# Substitutions in a minibinder against a DUF1857 protein

Our target was a DUF1857 domain-containing protein from Pseudomonadota.

Target sequence: MYFEHLVEINDPADPLAETLGLEQVWTGLMYRVHEPTVFLPGLDRCVVREESPNRVSRELHFGNARILDNVTFRHKEWVCFESAATPEHAGGRLKISLEQPDGERLFLRFTYETTLSEGMAEEEGVQVSEFVKSAYRASDLDTVRVIRMIATTGRPQ

Starting minibinder: MIIKITSYGAEDTDSNIIEVDDSDAESTTAFFINHFGGAERPKKFTFIDEDYKFAFTIFIRRIDGETVLTIQFYEDVDEVLEEVKQ

A model of the two together, with the target as the first chain:
């Protein structure tokens, strides 16, 4: 399955919200890498296994469940979260790209890539695909909300 | 919401239970679908509303080299409650 969702950071329909700059949005994305507990509900803690200038290997703890991923990024351009391949699964991928196509408006592009087949549910084929896409959209909006909160309060909630 | 994660291995079955607010259910579902969407072995997620008003399961398995996701909804949560309380 391939799914893409574009979110504008500074909603022109909300004149009361503070305008975020590229640096603030990028800082928020780095919080998702290093302090993911405020972005991922149910996440108890994150253990960094390995770290280099543009790569972080993480262990995420959800109750008793343990999830491994590898994060790569290019400063102020994109961050990519990739589930570690194991004998049990090929993994999934989320790329978040910071875009400023007109030099003024800021967007985040969320790109999901998995081996999930679209419309393969026995009872709810098309509805299953829309259920998954709706969940991705909700998660993307929550990410933007957390980035905005960090930028305006100086701390994660 | 109660989320039970059941992993079906070659020789055993493991399960884990986590709790999140119902308002976080969609985001949590998105994360697990993205992480487990390439599963080589079957995974089952059992979601139970915190007020026990509904439940659903997501079953992820490989069929003919493709990852297949099946969703089943339950308006009677008793059908799945015993599974979660195991």
């Amino acid at each position: 399955m391939y799914f893409e969702h574009l979110v504008e950071i500074n909603d022109p329909a909300d004149p009361l919200a503070e305008t975020l700059g590229l640096e603030q949005v990028w800082t928020g994305l780095m919080y998702r890498v290093h302090e993911p507990t405020v972005f991922l509900p149910g996440l108890d803690r994150c253990v960094v296994r390995e770290e280099s200038p543009n790569r972080v290997s993480r262990e995420l703890h959800f109750g008793n469940a343990r999830i491994l991923d590898n994060v790569t990024f290019r400063h102020k351009e994109w961050v990519c979260f990739e589930s570690a391949a194991t004998p049990e699964h090929a993994g999934g991928r989320l790329k978040i790209s910071l875009e400023q196509p007109d030099g003024e408006r800021l967007f985040l592009r969320f790109t999901y890539e998995t081996t999930l087949s679209e419309g393969m549910a026995e009872e709810e084929g098309v509805q299953v695909s829309e259920f998954v896409k709706s969940a991705y959209r909700a998660s993307d909006l929550d990410t933007v909300r957390v980035i905005r909160m960090i930028a305006t309060t100086g701390r994660p909630q | 919401m109660i989320i039970k994660i059941t992993s079906y291995g070659a020789e055993d079955t493991d399960s884990n239970i986590i709790e999140v607010d119902d308002s976080d259910a969609e985001s949590t579902t998105a994360f697990f679908i993205n992480h487990f969407g390439g599963a080589e072995r079957p995974k089952k997620f059992t979601f139970i509303d915190e007020d026990y008003k509904f439940a659903f399961t997501i079953f992820i398995r490989r069929i003919d080299g493709e990852t297949v996701l099946t969703i089943q909804f339950y308006e009677d949560v008793d059908e799945v409650l015993e599974e979660v309380k195991q």

Every structure and binding outcome here was predicted by a model, and none was measured.

## N34E

We began with N34E, and the predicted effect was negative. Asn34, on the binder's first helix, had rested against the target's Tyr112 and Tyr136. The mutant could not be placed reliably, perhaps because a carboxylate is costly to shield from water between aromatic rings.

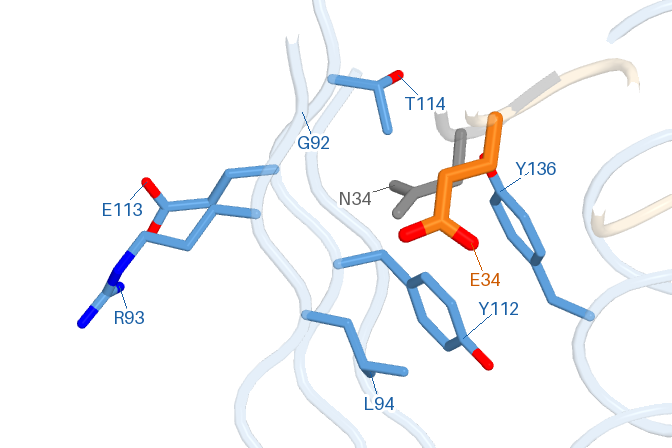
N34E near the target's Tyr112 and Tyr136, with the old side chain gray, the new one orange and target residues blue. Only one of the repeated predictions is pictured each time, with dashes for its possible hydrogen bonds; the text goes by what most predictions agree on, which may be fewer bonds.

## A30M

A30M was expected to hurt binding. One helical turn earlier, the binder's Ala30 sat against Ala135 and Tyr136 of a target helix. Methionine left the pose uncertain, and may have been too long for that spot.

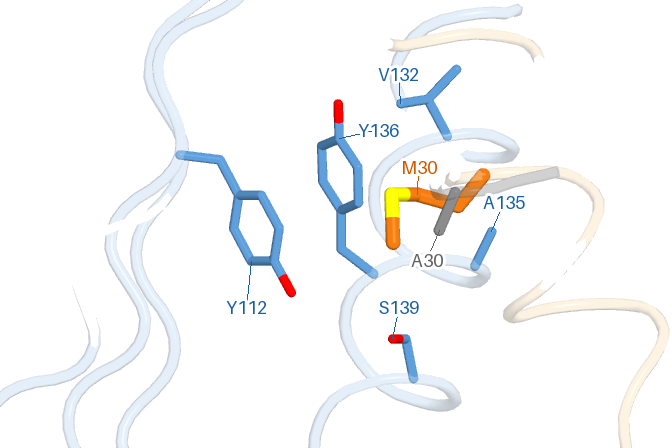
A30M beside the target's Ala135 and Tyr136.

## F31L

The F31L mutant was predicted to bind more weakly. Phe31, on the same binder helix, had met a hydrophobic patch formed by the target's Leu40, Leu60, Phe62 and Ile67. Leucine would seem to suit those neighbors, yet no dependable complex emerged, and the contacts don't tell us why.

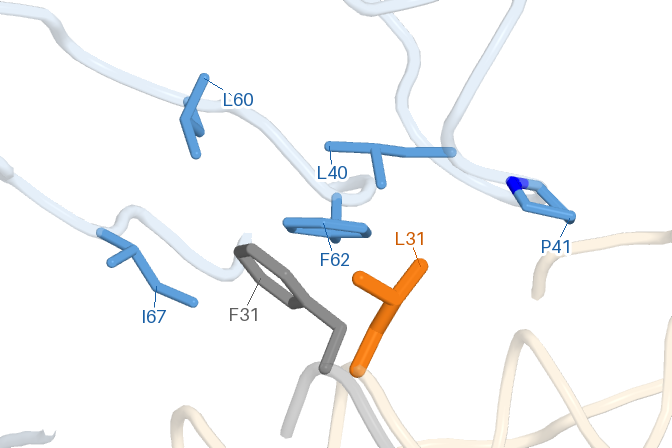
F31L with the target's Leu40, Leu60, Phe62 and Ile67.

## A30K

A30K brought a predicted loss. Lysine put a long, charged chain where the binder's methyl group had touched the target's Ala135 and Tyr136. The pose was uncertain, plausibly through crowding.

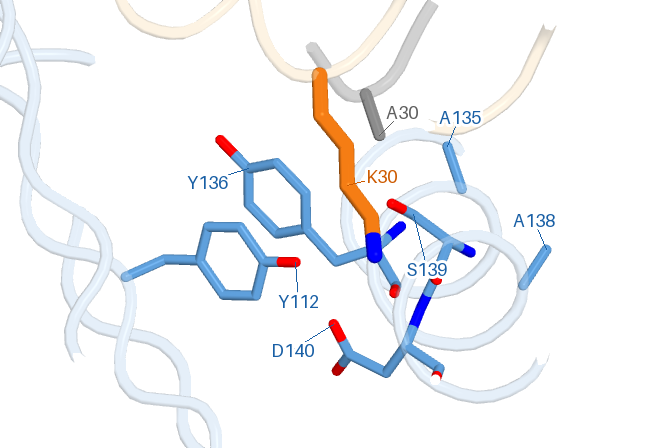
A30K, laid onto the parent's pose, near the target's Ala135 and Tyr136.

## A30Q

With A30Q, affinity was expected to fall. Glutamine is uncharged, but it too gave no trustworthy placement against the target's Ala135 and Tyr136. That pointed to size as the shared problem.

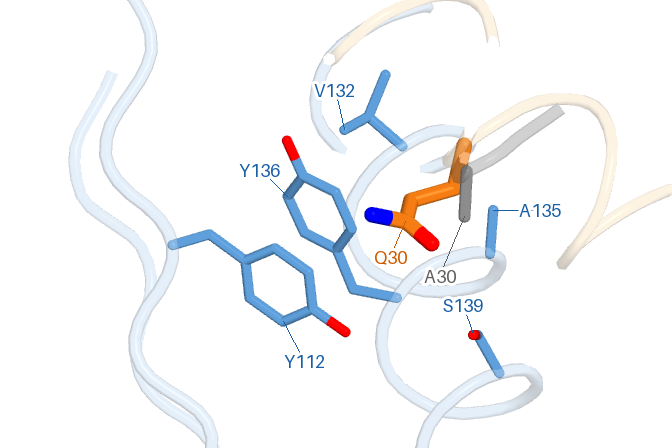
A30Q among the target's Val132, Ala135 and Tyr136.

## H35R

For H35R, the predicted effect was negative. His35, on the binder's first helix, had leaned on the target's Ile67 and Ser83 and hydrogen-bonded to the serine. Arginine left the binding mode unresolved; its longer, charged chain probably could not mimic the compact ring.

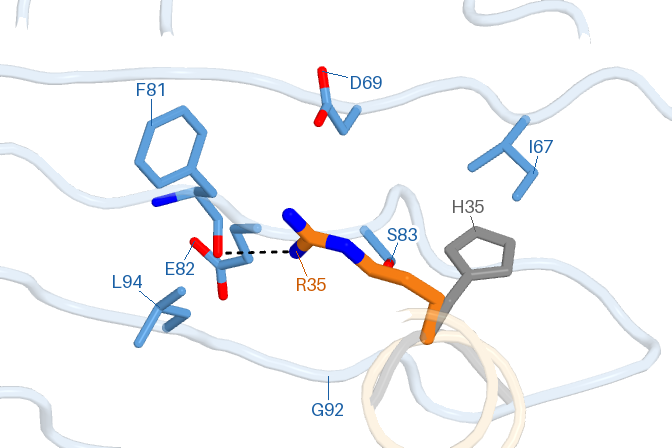
H35R near the target's Ile67 and Ser83.

## A39P

A39P was expected to reduce affinity. Ala39, in the loop after that binder helix, only grazed the target's Glu88 and His89, and the mutant had no reliable pose. Proline restricts the backbone, so it may have disturbed the flanking Gly38 and Glu40, which made backbone hydrogen bonds to the target's Ala90 and Glu88, respectively.

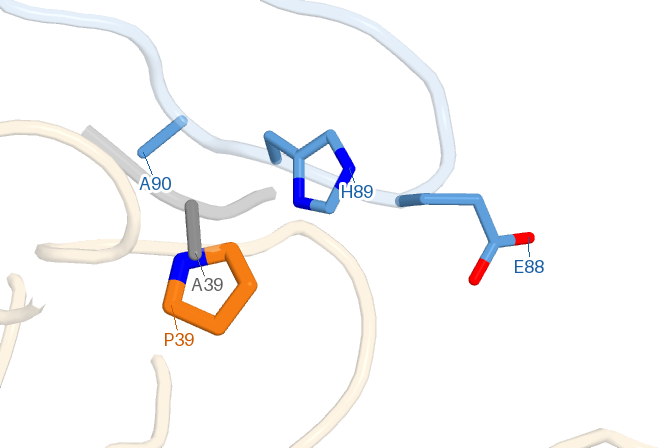
A39P beside the target's Glu88, His89 and Ala90.

## T67K

A predicted loss followed T67K. On the binder's fifth strand, Thr67 had hydrogen-bonded to the target's Thr115, touched Leu116 and paired backbones with Ser117. The mutant could not be positioned with confidence. Lysine lacks threonine's hydroxyl and strand-favoring branch, and either might have mattered.

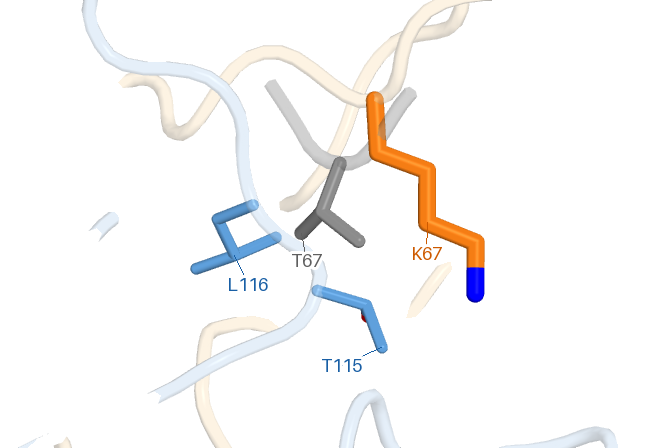
T67K next to the target's Thr115 and Leu116.

## K43E

K43E was expected to hurt. Lys43, on the binder's third strand, had merely brushed the target's Glu88, yet the substitution left the complex ill-defined. Charges act at a distance, so an attraction may have become a repulsion.

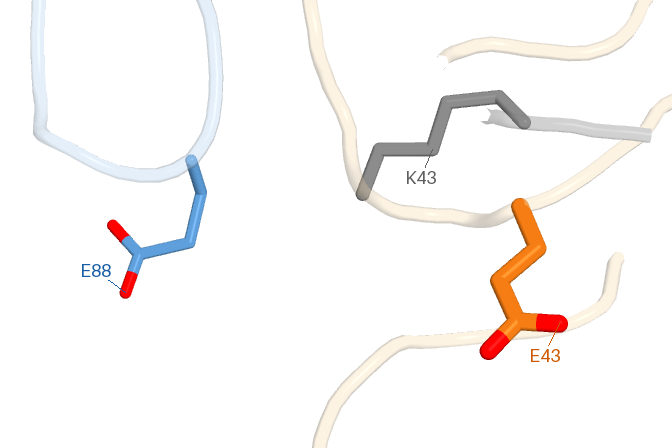
K43E and the target's Glu88.

## A30F

The A30F mutant was predicted to bind more weakly. The target's Tyr136 might seem a partner for a ring, but alanine already reached it and Ala135. No convincing pose appeared, again suggesting too little room.

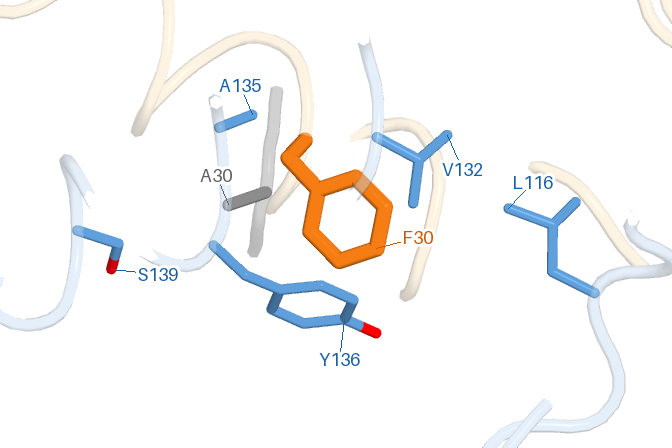
A30F near the target's Val132, Ala135 and Tyr136.

## F31S

F31S produced a large predicted gain. The binder's Phe31 had packed against the target's Leu40, Leu60, Phe62 and Ile67, whereas serine only skimmed Leu40 and Phe62.

Around it, the interface shifted. The binder's Ile18, Thr29 and Phe36 picked up the target's Gly42, Ala135 and Phe62, respectively. Meanwhile, the binder's Asn34 lost the target's Tyr136, Phe56 lost Phe131, and His35 gave up its hydrogen bond to Ser83.

Why would shedding hydrophobic contact help? Perhaps a much smaller side chain let the helix settle differently, while leucine was still too bulky to allow that. The contacts alone don't settle it. This mutant became the parent sequence.

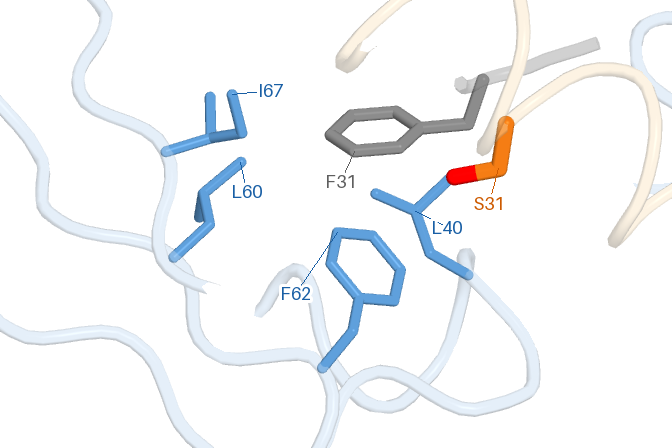
F31S facing the target's Leu40, Leu60, Phe62 and Ile67.

## N34F

Added to F31S, N34F was expected to enhance affinity. In the parent sequence, the binder's Asn34 packed only against the target's Tyr112. Phenylalanine kept that contact and reached Gly92, Arg93, Leu94, Thr114 and Tyr136, although the binder's Thr67 stopped packing against the target's Thr115.

The ring apparently filled a largely nonpolar pocket, which would also account for glutamate's earlier predicted loss. F31S/N34F became the parent sequence.

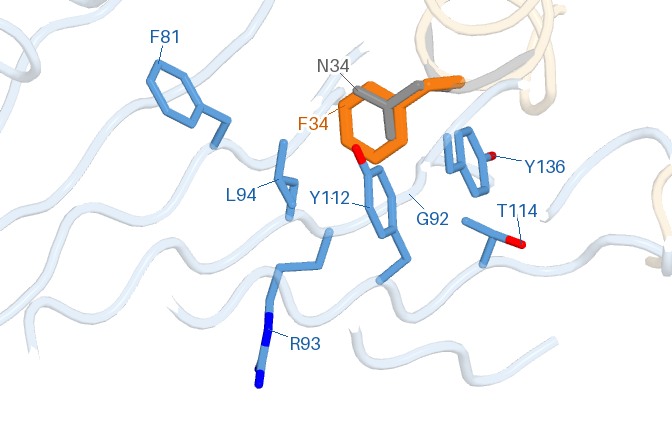
N34F among the target's Gly92, Arg93, Leu94, Tyr112, Thr114 and Tyr136.

## S27T

For S27T, the predicted effect was strongly negative. Ser27, on the binder's first helix, had nestled against the target's Pro41 and Ser139 and hydrogen-bonded to Asp142. Threonine kept the hydroxyl but had no dependable pose. Its extra methyl may have crowded the site or misdirected that bond.

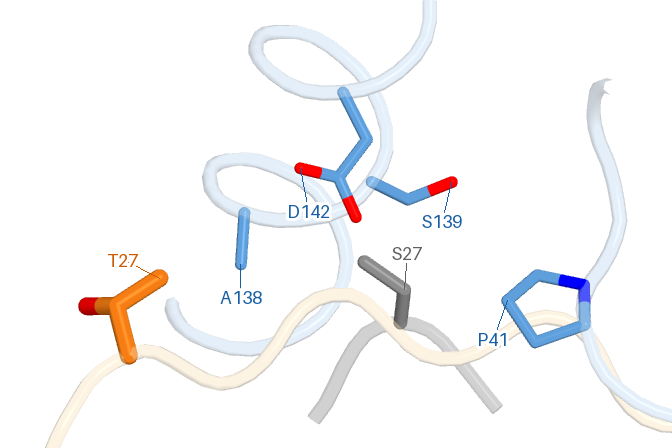
S27T, laid onto the parent's pose, near the target's Pro41, Ser139 and Asp142.

## I71V

I71V left predicted affinity essentially unchanged. On the binder's fifth strand, valine touched the target's Phe131 as isoleucine had, and the binder's Ile58 came into contact with that ring too. Either branched side chain seemed adequate, and the parent sequence stayed as it was.

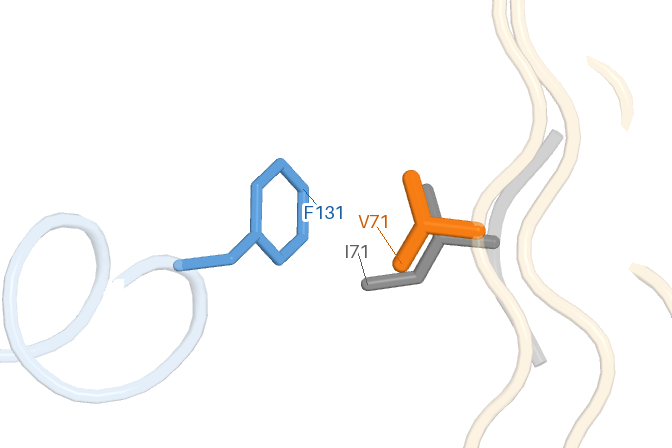
I71V against the target's Phe131.

## T29I

The predicted effect of T29I was neutral. Thr29, on the binder's first helix, had touched the target's Phe131 and Ala135; isoleucine kept only Phe131. The binder's Ile58 gained contact with Phe131, while its Glu26 lost a hydrogen bond to the target's Ser134. These changes may have canceled out, and the substitution was not carried forward.

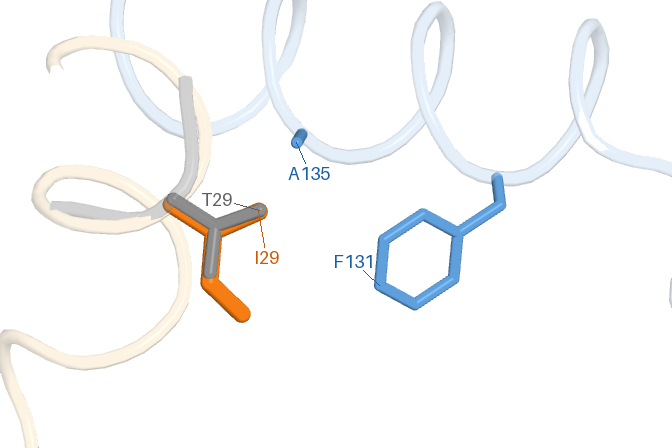
T29I beside the target's Phe131 and Ala135.

## T29E

T29E was expected to reduce affinity sharply. Where threonine had lain against the target's Phe131 and Ala135, glutamate gave no credible placement. Since isoleucine was tolerated, the likely trouble was a charge against that nonpolar surface.

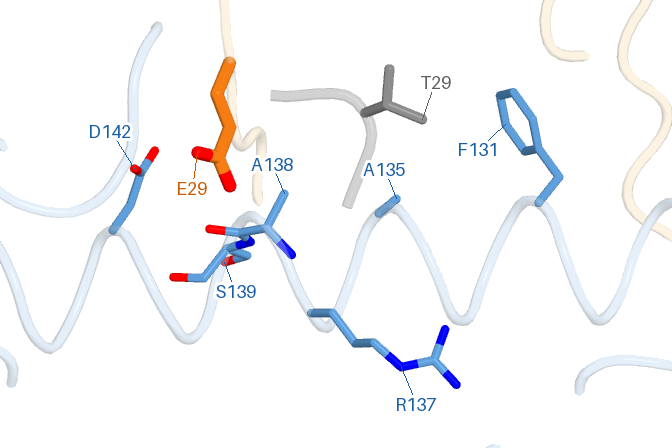
T29E, laid onto the parent's pose, near the target's Phe131 and Ala135.

## A30K in the F31S/N34F background

In this background, A30K was predicted to bind far more weakly than the parent sequence. The binder's Ala30 still sat against the target's Ala135 and Tyr136, and lysine again left the pose in doubt. The reworked interface apparently offered no extra room.

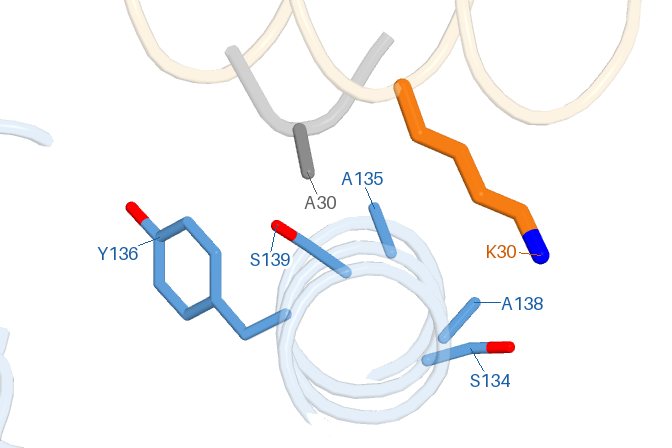
A30K near the target's Ala135, Tyr136 and Ser139.

## A30W

A30W brought a large predicted loss. Tryptophan replaced the binder's methyl group beside the target's Ala135 and Tyr136 with a double ring, and no reliable complex resulted. Like the other substitutions here, it was probably too big.

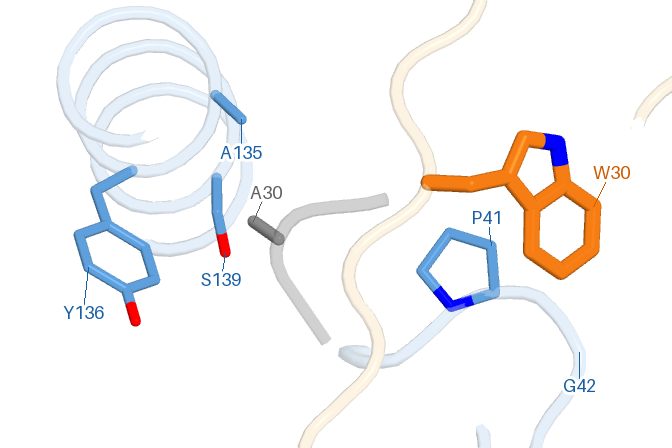
A30W, laid onto the parent's pose, near the target's Ala135, Tyr136 and Ser139.

## What this target wants from a binder

The best design was F31S/N34F, which had a confidently modeled interface and was predicted to bind far more tightly than the starting minibinder.

Final sequence: MIIKITSYGAEDTDSNIIEVDDSDAESTTASFIFHFGGAERPKKFTFIDEDYKFAFTIFIRRIDGETVLTIQFYEDVDEVLEEVKQ

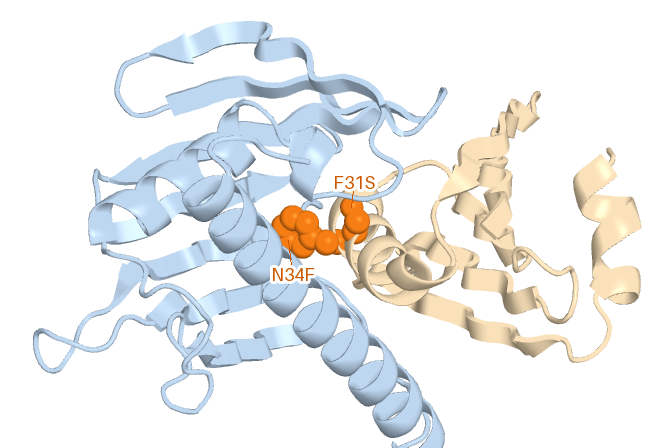
The final complex, with the target pale blue, the binder pale orange and the side chains of F31S/N34F as orange spheres.

So what did the predictions favor? The binder's first helix carried much of the interface. They favored phenylalanine at position 34, in the pocket by the target's Leu94, Tyr112 and Tyr136, and small residues nearby: serine at 27 to bond with the target's Asp142, alanine at 30 against Ala135 and Tyr136, and serine at 31 despite its hydrophobic surroundings. Position 29 accepted threonine or isoleucine, and histidine was preferred to arginine at 35. The binder's Phe32 and Phe36 covered the target's Phe62, though neither was varied.

On the binder's fifth strand, the predictions favored keeping Thr67, hydrogen-bonded to the target's Thr115 and Ser117, and either isoleucine or valine at 71, against the target's Phe131.

As for what to avoid in the binder, they argued against anything larger than alanine at 30, even an added methyl at 27, leucine or phenylalanine at 31, proline at 39, lysine at 67, and glutamate at 29, 34 or 43.